The target is an LVIVD repeat-containing protein from Bacteroidota.

Target sequence: MVDGQYAYVTLRTGTMCANGQNLLEVIDISSIENPYLVKSYPMFNPHGLGVDGNLLFICDGAAGLKIYDKTDPMAIITNQIAHYPDFDTYDVIPLNGVLMLVGPGGIYQYDYSDPSNIVQISHIPIIEE

Starting minibinder: MSRIERGVEEFFRQLKRQGASREEIREILRVLARYIKDDPEIVRAMRRRGRKYLGEDFDFDDN

A model of the two together, with the target as the first chain:
Amino acid sequence: MVDGQYAYVTLRTGTMCANGQNLLEVIDISSIENPYLVKSYPMFNPHGLGVDGNLLFICDGAAGLKIYDKTDPMAIITNQIAHYPDFDTYDVIPLNGVLMLVGPGGIYQYDYSDPSNIVQISHIPIIEE
Amino acid sequence: MSRIERGVEEFFRQLKRQGASREEIREILRVLARYIKDDPEIVRAMRRRGRKYLGEDFDFDDN
């Protein structure tokens, strides 16, 4: 039986809540009255994140899209499944093997049935001058 | 057909192919609305395809 519930939060420098660090934080929320930080992981410039089962998707700014196995919240960084350094992204929405991804180039869909080799399905361009 | 219209068509076609429910699609569009609200061509295409795939009572603008 898995004990506890976890919340995943990204912190980025330059935000009102940042303390000058770029982090992924894992918070134990199994007790609403006593939430506590379990682990912090350094990130480059984290933005949005998404979750599907044991997969954690992080939009890490200019460092790109990172995909982790989050089965062990104490070992997330050491269980990186993939890193796509050329993906400039703001947000992701995973759904049943298809990742909706938003960035300066528009809205994309990727097949993530193999997270180590995601494949583009569609692209809705955003017009830029 | 424009690149935007082609992209939006492919987007909805994929969601239907994978069996996304009406509720799942509506929630995805609610999240995406914040990123596209200032592009009337995308909004128009999303509204038209939303009605095609979710029914004539679909209203993208209500977020």
């Amino acid at each position: 039986m898995v004990d506890g519930q976890y919340a995943y939060v990204t912190l980025r420098t330059g935000t009102m809540c940042a303390n000058g660090q770029n982090l992924l934080e894992v918070i134990d929320i199994s007790s609403i009255e006593n939430p506590y930080l379990v682990k912090s992981y350094p990130m480059f410039n984290p933005h949005g994140l998404g979750v599907d089962g044991n997969l954690l998707f992080i939009c890490d700014g200019a460092a790109g899209l990172k995909i982790y196995d989050k089965t062990d919240p104490m070992a997330i960084i050491t269980n990186q499944i993939a890193h796509y350094p050329d993906f400039d992204t703001y947000d992701v929405i995973p759904l049943n093997g298809v990742l909706m991804l938003v960035g300066p180039g528009g809205i994309y869909q990727y097949d993530y049935s193999d997270p180590s080799n995601i494949v583009q399905i569609s692209h809705i361009p955003i017009i830029e001058e | 057909m424009s690149r935007i219209e082609r992209g939006v068509e492919e987007f909805f076609r994929q969601l239907k192919r994978q069996g996304a429910s009406r509720e799942e699609i509506r929630e995805i569009l609610r999240v995406l609305a914040r990123y596209i609200k200032d592009d009337p061509e995308i909004v128009r295409a999303m509204r038209r395809r939303g009605r095609k795939y979710l029914g004539e009572d679909f209203d993208f603008d209500d977020n």

All structures and binding effects here are predicted rather than measured, and may be mistaken.

## Step 1: I28L

Problem: Ile28, on the binder's second helix, rests against target Ile93 and Met100. Can its isomer stand in, as I28L?

Solution: The variant ranks far worse, so the starting design remains the template. Leu28 touches the same residues, but binder Phe11 loses target Ile107, and binder Gln14 loses target Gln109. Branching at the beta carbon, which leucine lacks, may help seat the binder.

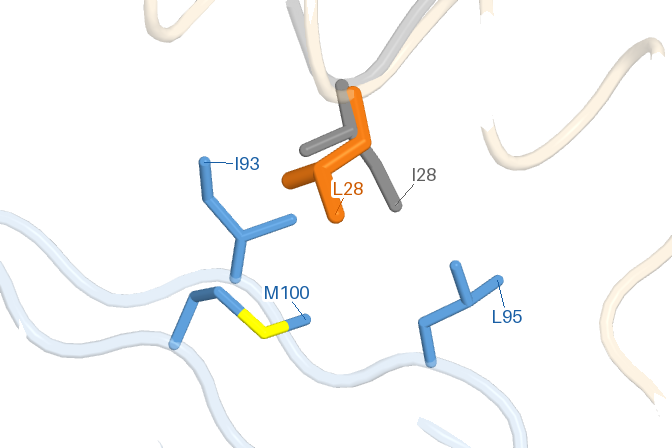
I28L beside target Ile93, Leu95 and Met100, with the old side chain gray, the new one orange and the target's residues blue. Here and below, any dashes link polar atoms that lie close in one sampled model; the text counts only contacts that most of the models share.

## Step 2: Q14N

Problem: Gln14, on the first helix, lies against target Val98, Gln109 and Ile121. What does the shorter amide of Q14N do?

Solution: It is predicted to be helpful, and this design becomes the template. Asn14 still touches Ile121 and now hydrogen-bonds to its backbone and to Gln109. Removing a methylene probably aligns the amide with these partners. Binder Ile28 also gains target Leu95, and binder Leu32 gains target Ile93.

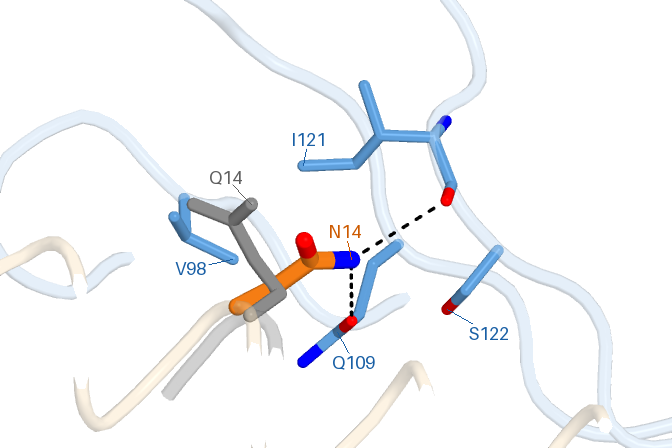
Q14N with target Val98, Gln109 and Ile121.

## Step 3: G7I + N14R

Problem: In the first helix, Gly7 grazes target Ser122, His123 and Ile124, while Asn14 bonds to Gln109 and Ile121. How does G7I + N14R fare?

Solution: The calculation strongly disfavors it and finds no reliable binding pose. Isoleucine may crowd the target strand, or arginine may forfeit the amide's hydrogen bonds; the effects cannot be separated.

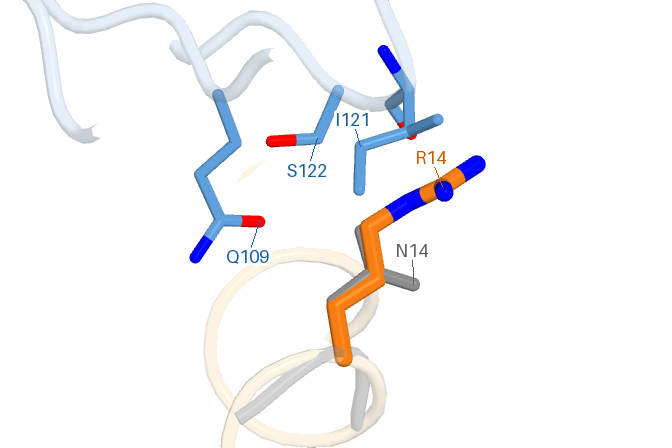
N14R overlaid on the template's pose, near target Gln109, Ile121 and Ser122.

## Step 4: G7N + R22K

Problem: Binder Gly7 skims that same strand, and Arg22, on the second helix, has no lasting target contact. What follows from G7N + R22K?

Solution: The ranking is about the same, and the template stays. Asn7 hydrogen-bonds to the backbone of target His123 and touches His123 and Ile124, while binder Glu10 settles against target Ser122. Lys22 remains unengaged. The added contacts bring no evident gain.

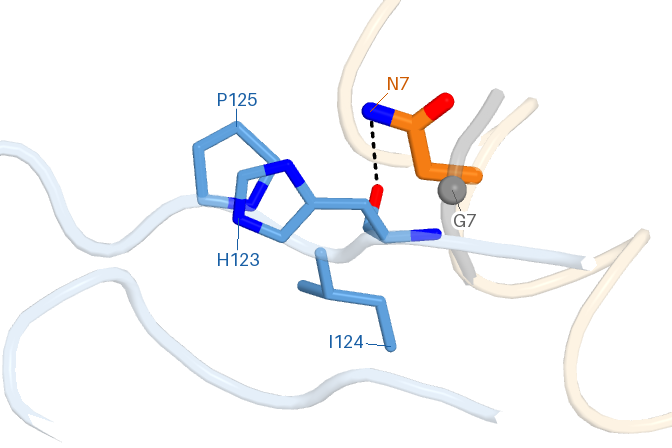
G7N beside target His123, Ile124 and Pro125.

## Step 5: V8L

Problem: Val8, on the first helix, meets target Ile124. What happens when V8L lengthens it?

Solution: The design ranks worse. Leu8 keeps Ile124, but binder Ile28, Ile36 and Ile42 lose target Leu95, Ile107 and Ile124, respectively. The extra bulk may nudge the other helices out of place.

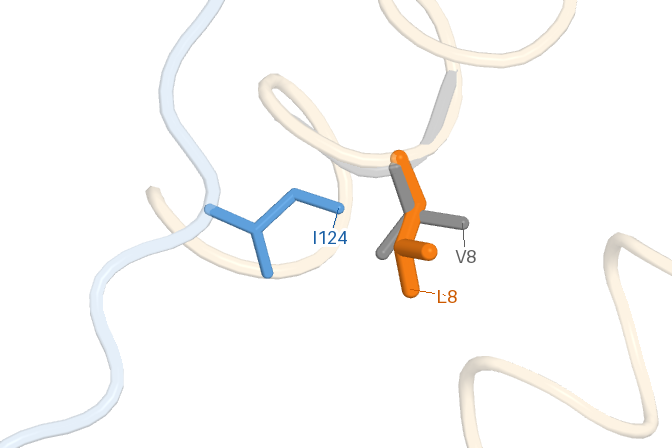
V8L next to target Ile124.

## Step 6: I28M

Problem: Binder Ile28 now contacts target Ile93, Leu95 and Met100. How does the flexible side chain of I28M compare?

Solution: It is disfavored by the calculation. Met28 retains those partners, but nearby packing shifts: binder Leu15 loses Met100, Leu32 trades Ile93 for Met100, and Ile36 loses target Ile107. As with leucine, the missing beta branch is a plausible cause.

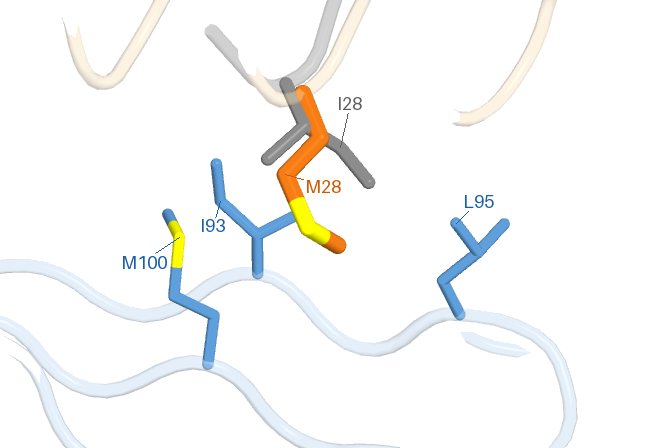
I28M among target Ile93, Leu95 and Met100.

## Step 7: N14W + E24I

Problem: Binder Asn14 bonds to target Gln109 and Ile121, and Glu24, on the second helix, leans on target Leu95. What does the more hydrophobic N14W + E24I do?

Solution: It is predicted to be very harmful. Trp14 touches target Val98, Asp111 and Ile121 without the former hydrogen bonds, and Ile24 moves to target Asn96. Binder Phe11 also loses its backbone bond to Gln109 and its contact with target Ile124. New packing apparently cannot repay these losses, though either substitution could be responsible.

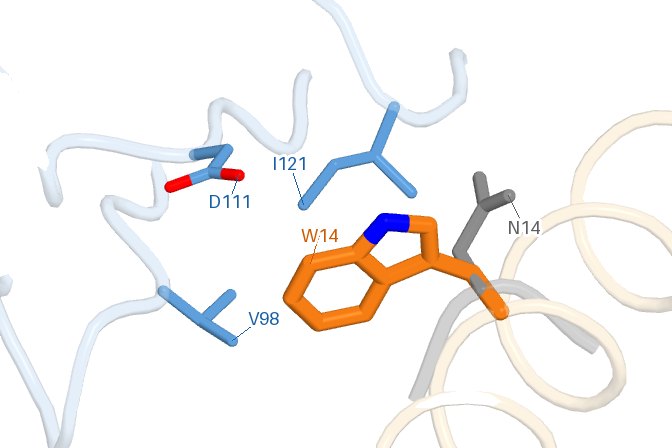
N14W near target Val98, Asp111 and Ile121, with the template overlaid on the new pose.

## Step 8: E10N

Problem: Glu10, on the first helix, only brushes target Gln109, Ile121, Ser122 and His123. Does removing its charge with E10N matter?

Solution: The substitution is predicted to be harmless, but is not kept. Asn10 stays in faint contact with all but His123, suggesting that this peripheral charge contributes little.

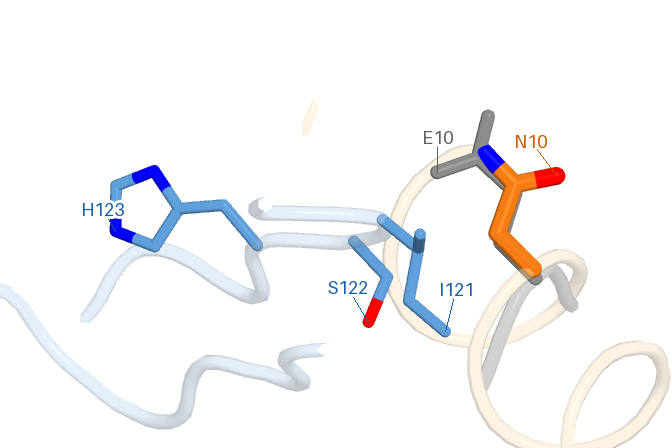
E10N beside target Ile121, Ser122 and His123.

## Step 9: L32Q

Problem: Leu32, on the second helix, sits against target Ile93 and Ile107. What comes of making it polar with L32Q?

Solution: The variant ranks about level with the template, which stays. Gln32 touches target Ile93 and Val102 and hydrogen-bonds to Asp91, while binder Tyr35 loses its own bond to Asp91. The gain and loss may cancel.

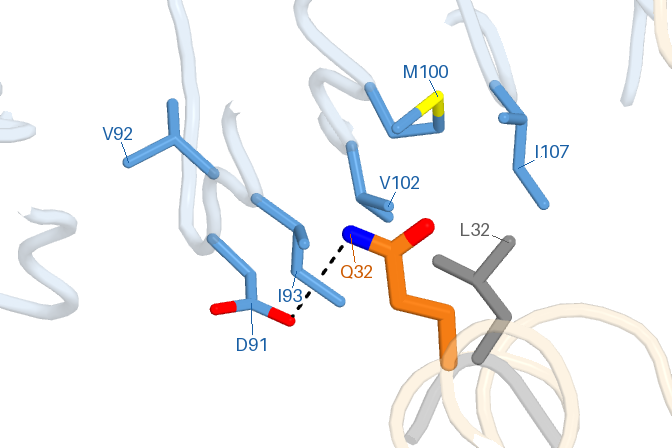
L32Q with target Asp91, Ile93, Val102 and Ile107.

## Step 10: V8I + L32A

Problem: Binder Val8 touches target Ile124, and binder Leu32 touches target Ile93 and Ile107. How does V8I + L32A rank?

Solution: It ranks worse. Ile8 keeps Ile124, but Ala32 scarcely reaches target Met100 and Ile107. Binder Ile36 and Ile42 lose Ile107 and Ile124, as they do with V8L. Crowding at position 8, a cavity at 32, or both could explain this.

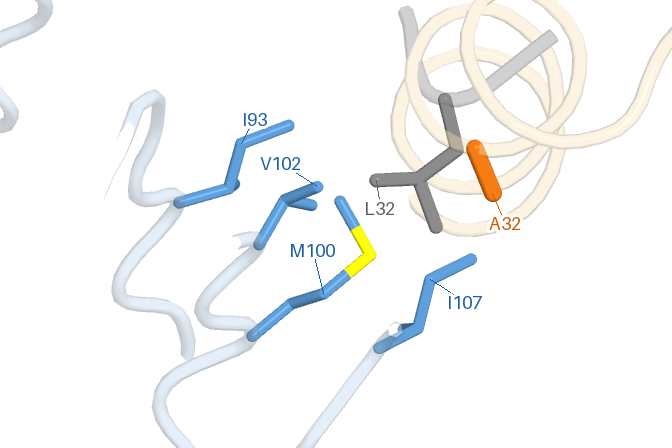
L32A with target Ile93, Met100, Val102 and Ile107.

## Step 11: V31I

Problem: Val31, on the second helix, contacts target Ile93. What does the extra carbon of V31I change?

Solution: The calculation is essentially indifferent, so valine stays. Ile31 has the same partner, suggesting room for the carbon but nothing new for it to reach.

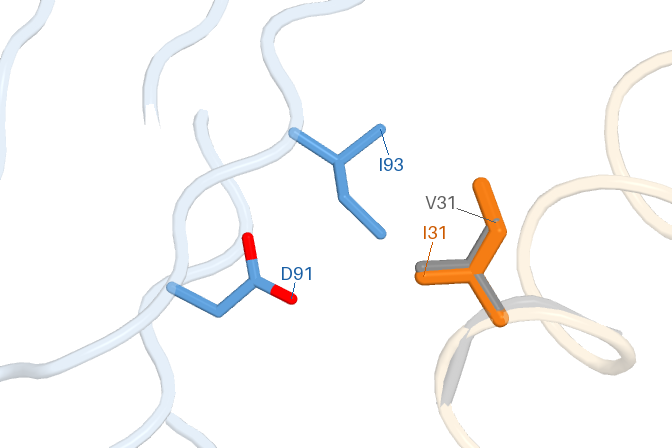
V31I near target Asp91 and Ile93.

## Step 12: G7A

Problem: Binder Gly7 lies just within reach of target Ser122, His123 and Ile124. What does adding a methyl group through G7A do?

Solution: It is predicted to be neutral, leaving the template unchanged. Ala7 rests on Ile124, and binder Glu10 and Ile36 gain target Ser122 and Ile126. Alanine generally suits helices, yet neither that nor the contacts yields an advantage here.

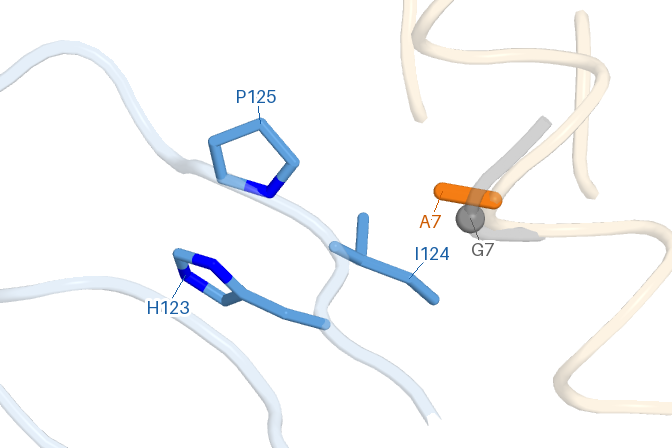
G7A beside target His123, Ile124 and Pro125.

## Step 13: A20K + M46D

Problem: Ala20, in a binder loop, grazes target Leu95, and Met46, on the third helix, grazes target Ile124. What is the effect of A20K + M46D?

Solution: The pair ranks far worse, with no dependable pose. Such faint original contacts do not explain this. Aspartate might disturb the binder's own hydrophobic packing, but neither substitution is tested alone.

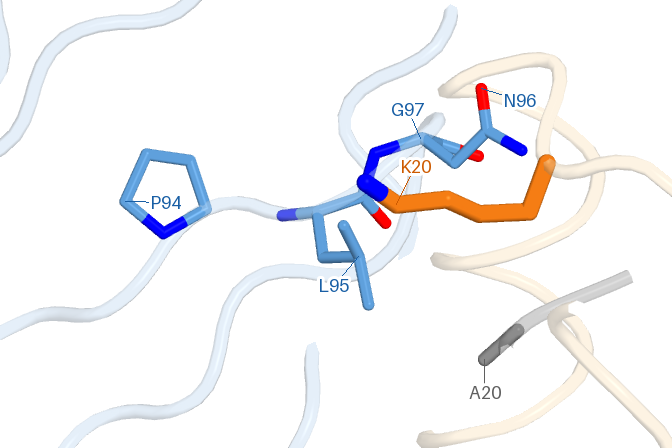
A20K overlaid on the template's pose, near target Pro94, Leu95, Asn96 and Gly97.

## Step 14: E10Q + F11K

Problem: Binder Glu10 is peripheral, whereas its neighbor Phe11 nestles among target Met100, Ile107, Gln109 and Ile124, its backbone bonded to Gln109. How does E10Q + F11K fare?

Solution: It is strongly disfavored, and the binder cannot be placed with confidence. Since E10N is tolerated, the likelier cause is lysine's charge entering a largely hydrophobic site.

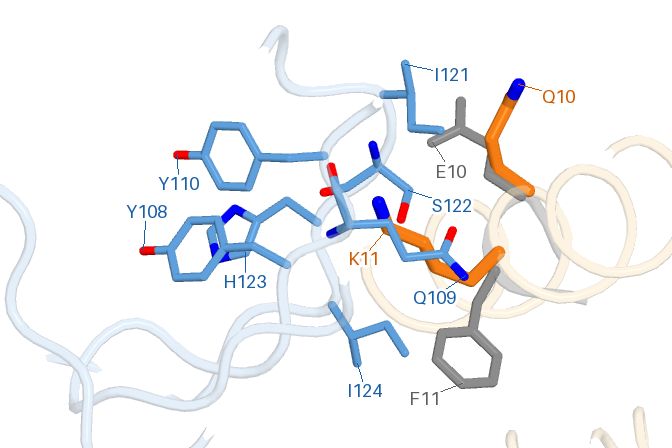
E10Q + F11K overlaid on the template's pose, near target Gln109, Ile121, Ser122 and Ile124.

## Step 15: F11R + N14T

Problem: Binder Phe11 and Asn14 both engage target Gln109, and Asn14 also bonds to target Ile121. What does F11R + N14T do?

Solution: The prediction is again very harmful, and no clear binding arrangement emerges. Arginine probably suits the ring's nonpolar surroundings poorly, and threonine may be too short to reproduce the amide's bonds.

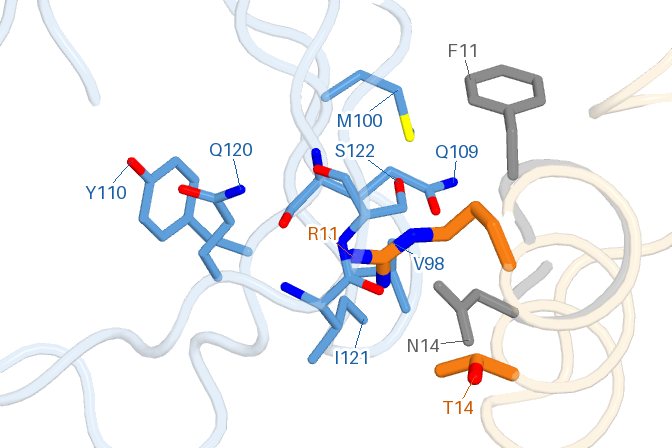
F11R + N14T overlaid on the template's pose, near target Val98, Met100, Gln109 and Ile121.

## Step 16: F11Y + Y35K

Problem: Binder Phe11 covers the patch around target Met100. Tyr35, on the second helix, touches target Asp91 and Val102 and hydrogen-bonds to Asp91. What results from F11Y + Y35K?

Solution: The design ranks far worse, its pose uncertain. Lysine could in principle pair with Asp91, but it gives up the ring's packing, and Tyr11 may bury a hydroxyl without a partner. Either could be the cause.

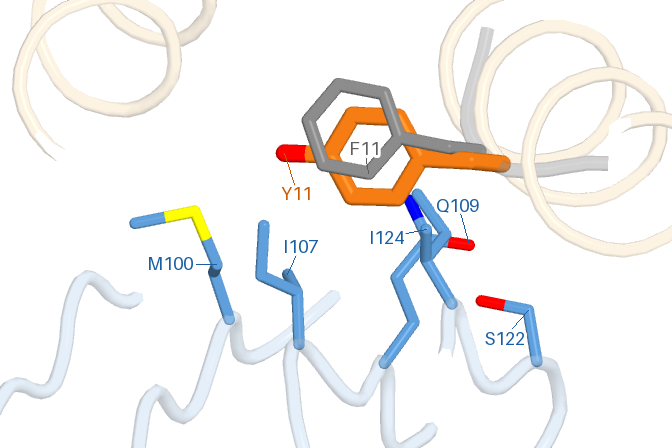
F11Y with target Met100, Ile107, Gln109 and Ile124.

## Step 17: Q18N + I28V

Problem: Gln18, on the first helix, touches target Val98 and bonds through its own backbone to target Asn96. Binder Ile28 contacts target Ile93, Leu95 and Met100. What does shortening both through Q18N + I28V do?

Solution: The calculation favors the pair, and both are kept. Asn18 retains Val98 and hydrogen-bonds to the backbone of Asn96, while binder Glu24 gains a bond to Asn96. Val28 releases Leu95 but keeps Ile93 and Met100. The retained beta branch may preserve packing while the polar contacts improve, though neither substitution can take sole credit.

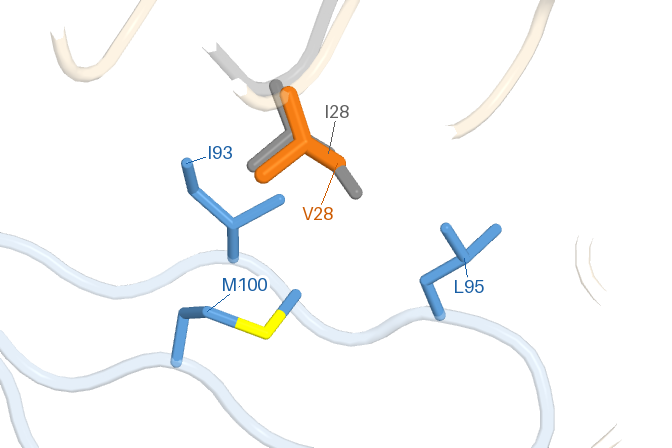
I28V beside target Ile93, Leu95 and Met100.

## What this target wants

The best design carries Q14N + Q18N + I28V and ranks far better than the start, with a confidently predicted interface.

Final sequence: MSRIERGVEEFFRNLKRNGASREEIREVLRVLARYIKDDPEIVRAMRRRGRKYLGEDFDFDDN

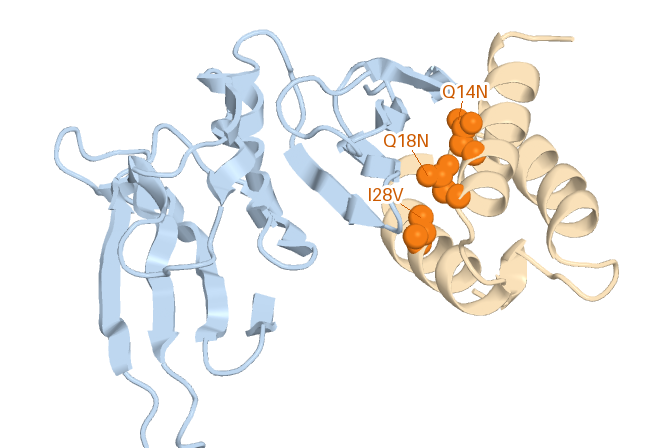
The final complex, with the target pale blue, the binder pale orange and the side chains changed from the start as orange spheres.

The predictions favor a closely fitted hydrophobic center over the target's strands. Binder Phe11 covers target Met100 and Ile124, a beta-branched residue at binder position 28 meets target Ile93 and Met100, and a compact valine at 8 rests on Ile124. Binder Leu15, Val31, Leu32, Ile36 and Ile42 extend this surface.

Around it, the predictions favor well-placed hydrogen bonds: binder Asn14 to target Gln109 and the Ile121 backbone and, less certainly, binder Asn18 to the backbone of target Asn96. In the final model, target Asp91 takes a hydrogen bond from binder Tyr35 and forms a salt bridge with binder Arg34.

Binder positions 7, 10 and 31 tolerate modest changes, and 32 accepts glutamine, all without predicted gain. The calculation argues against leucine or methionine at 28 and extra bulk at 8. On the evidence of paired substitutions only, it also discourages charge or a hydroxyl at 11, large residues at 14, alanine at 32, lysine at 35, and new charges at 20 and 46.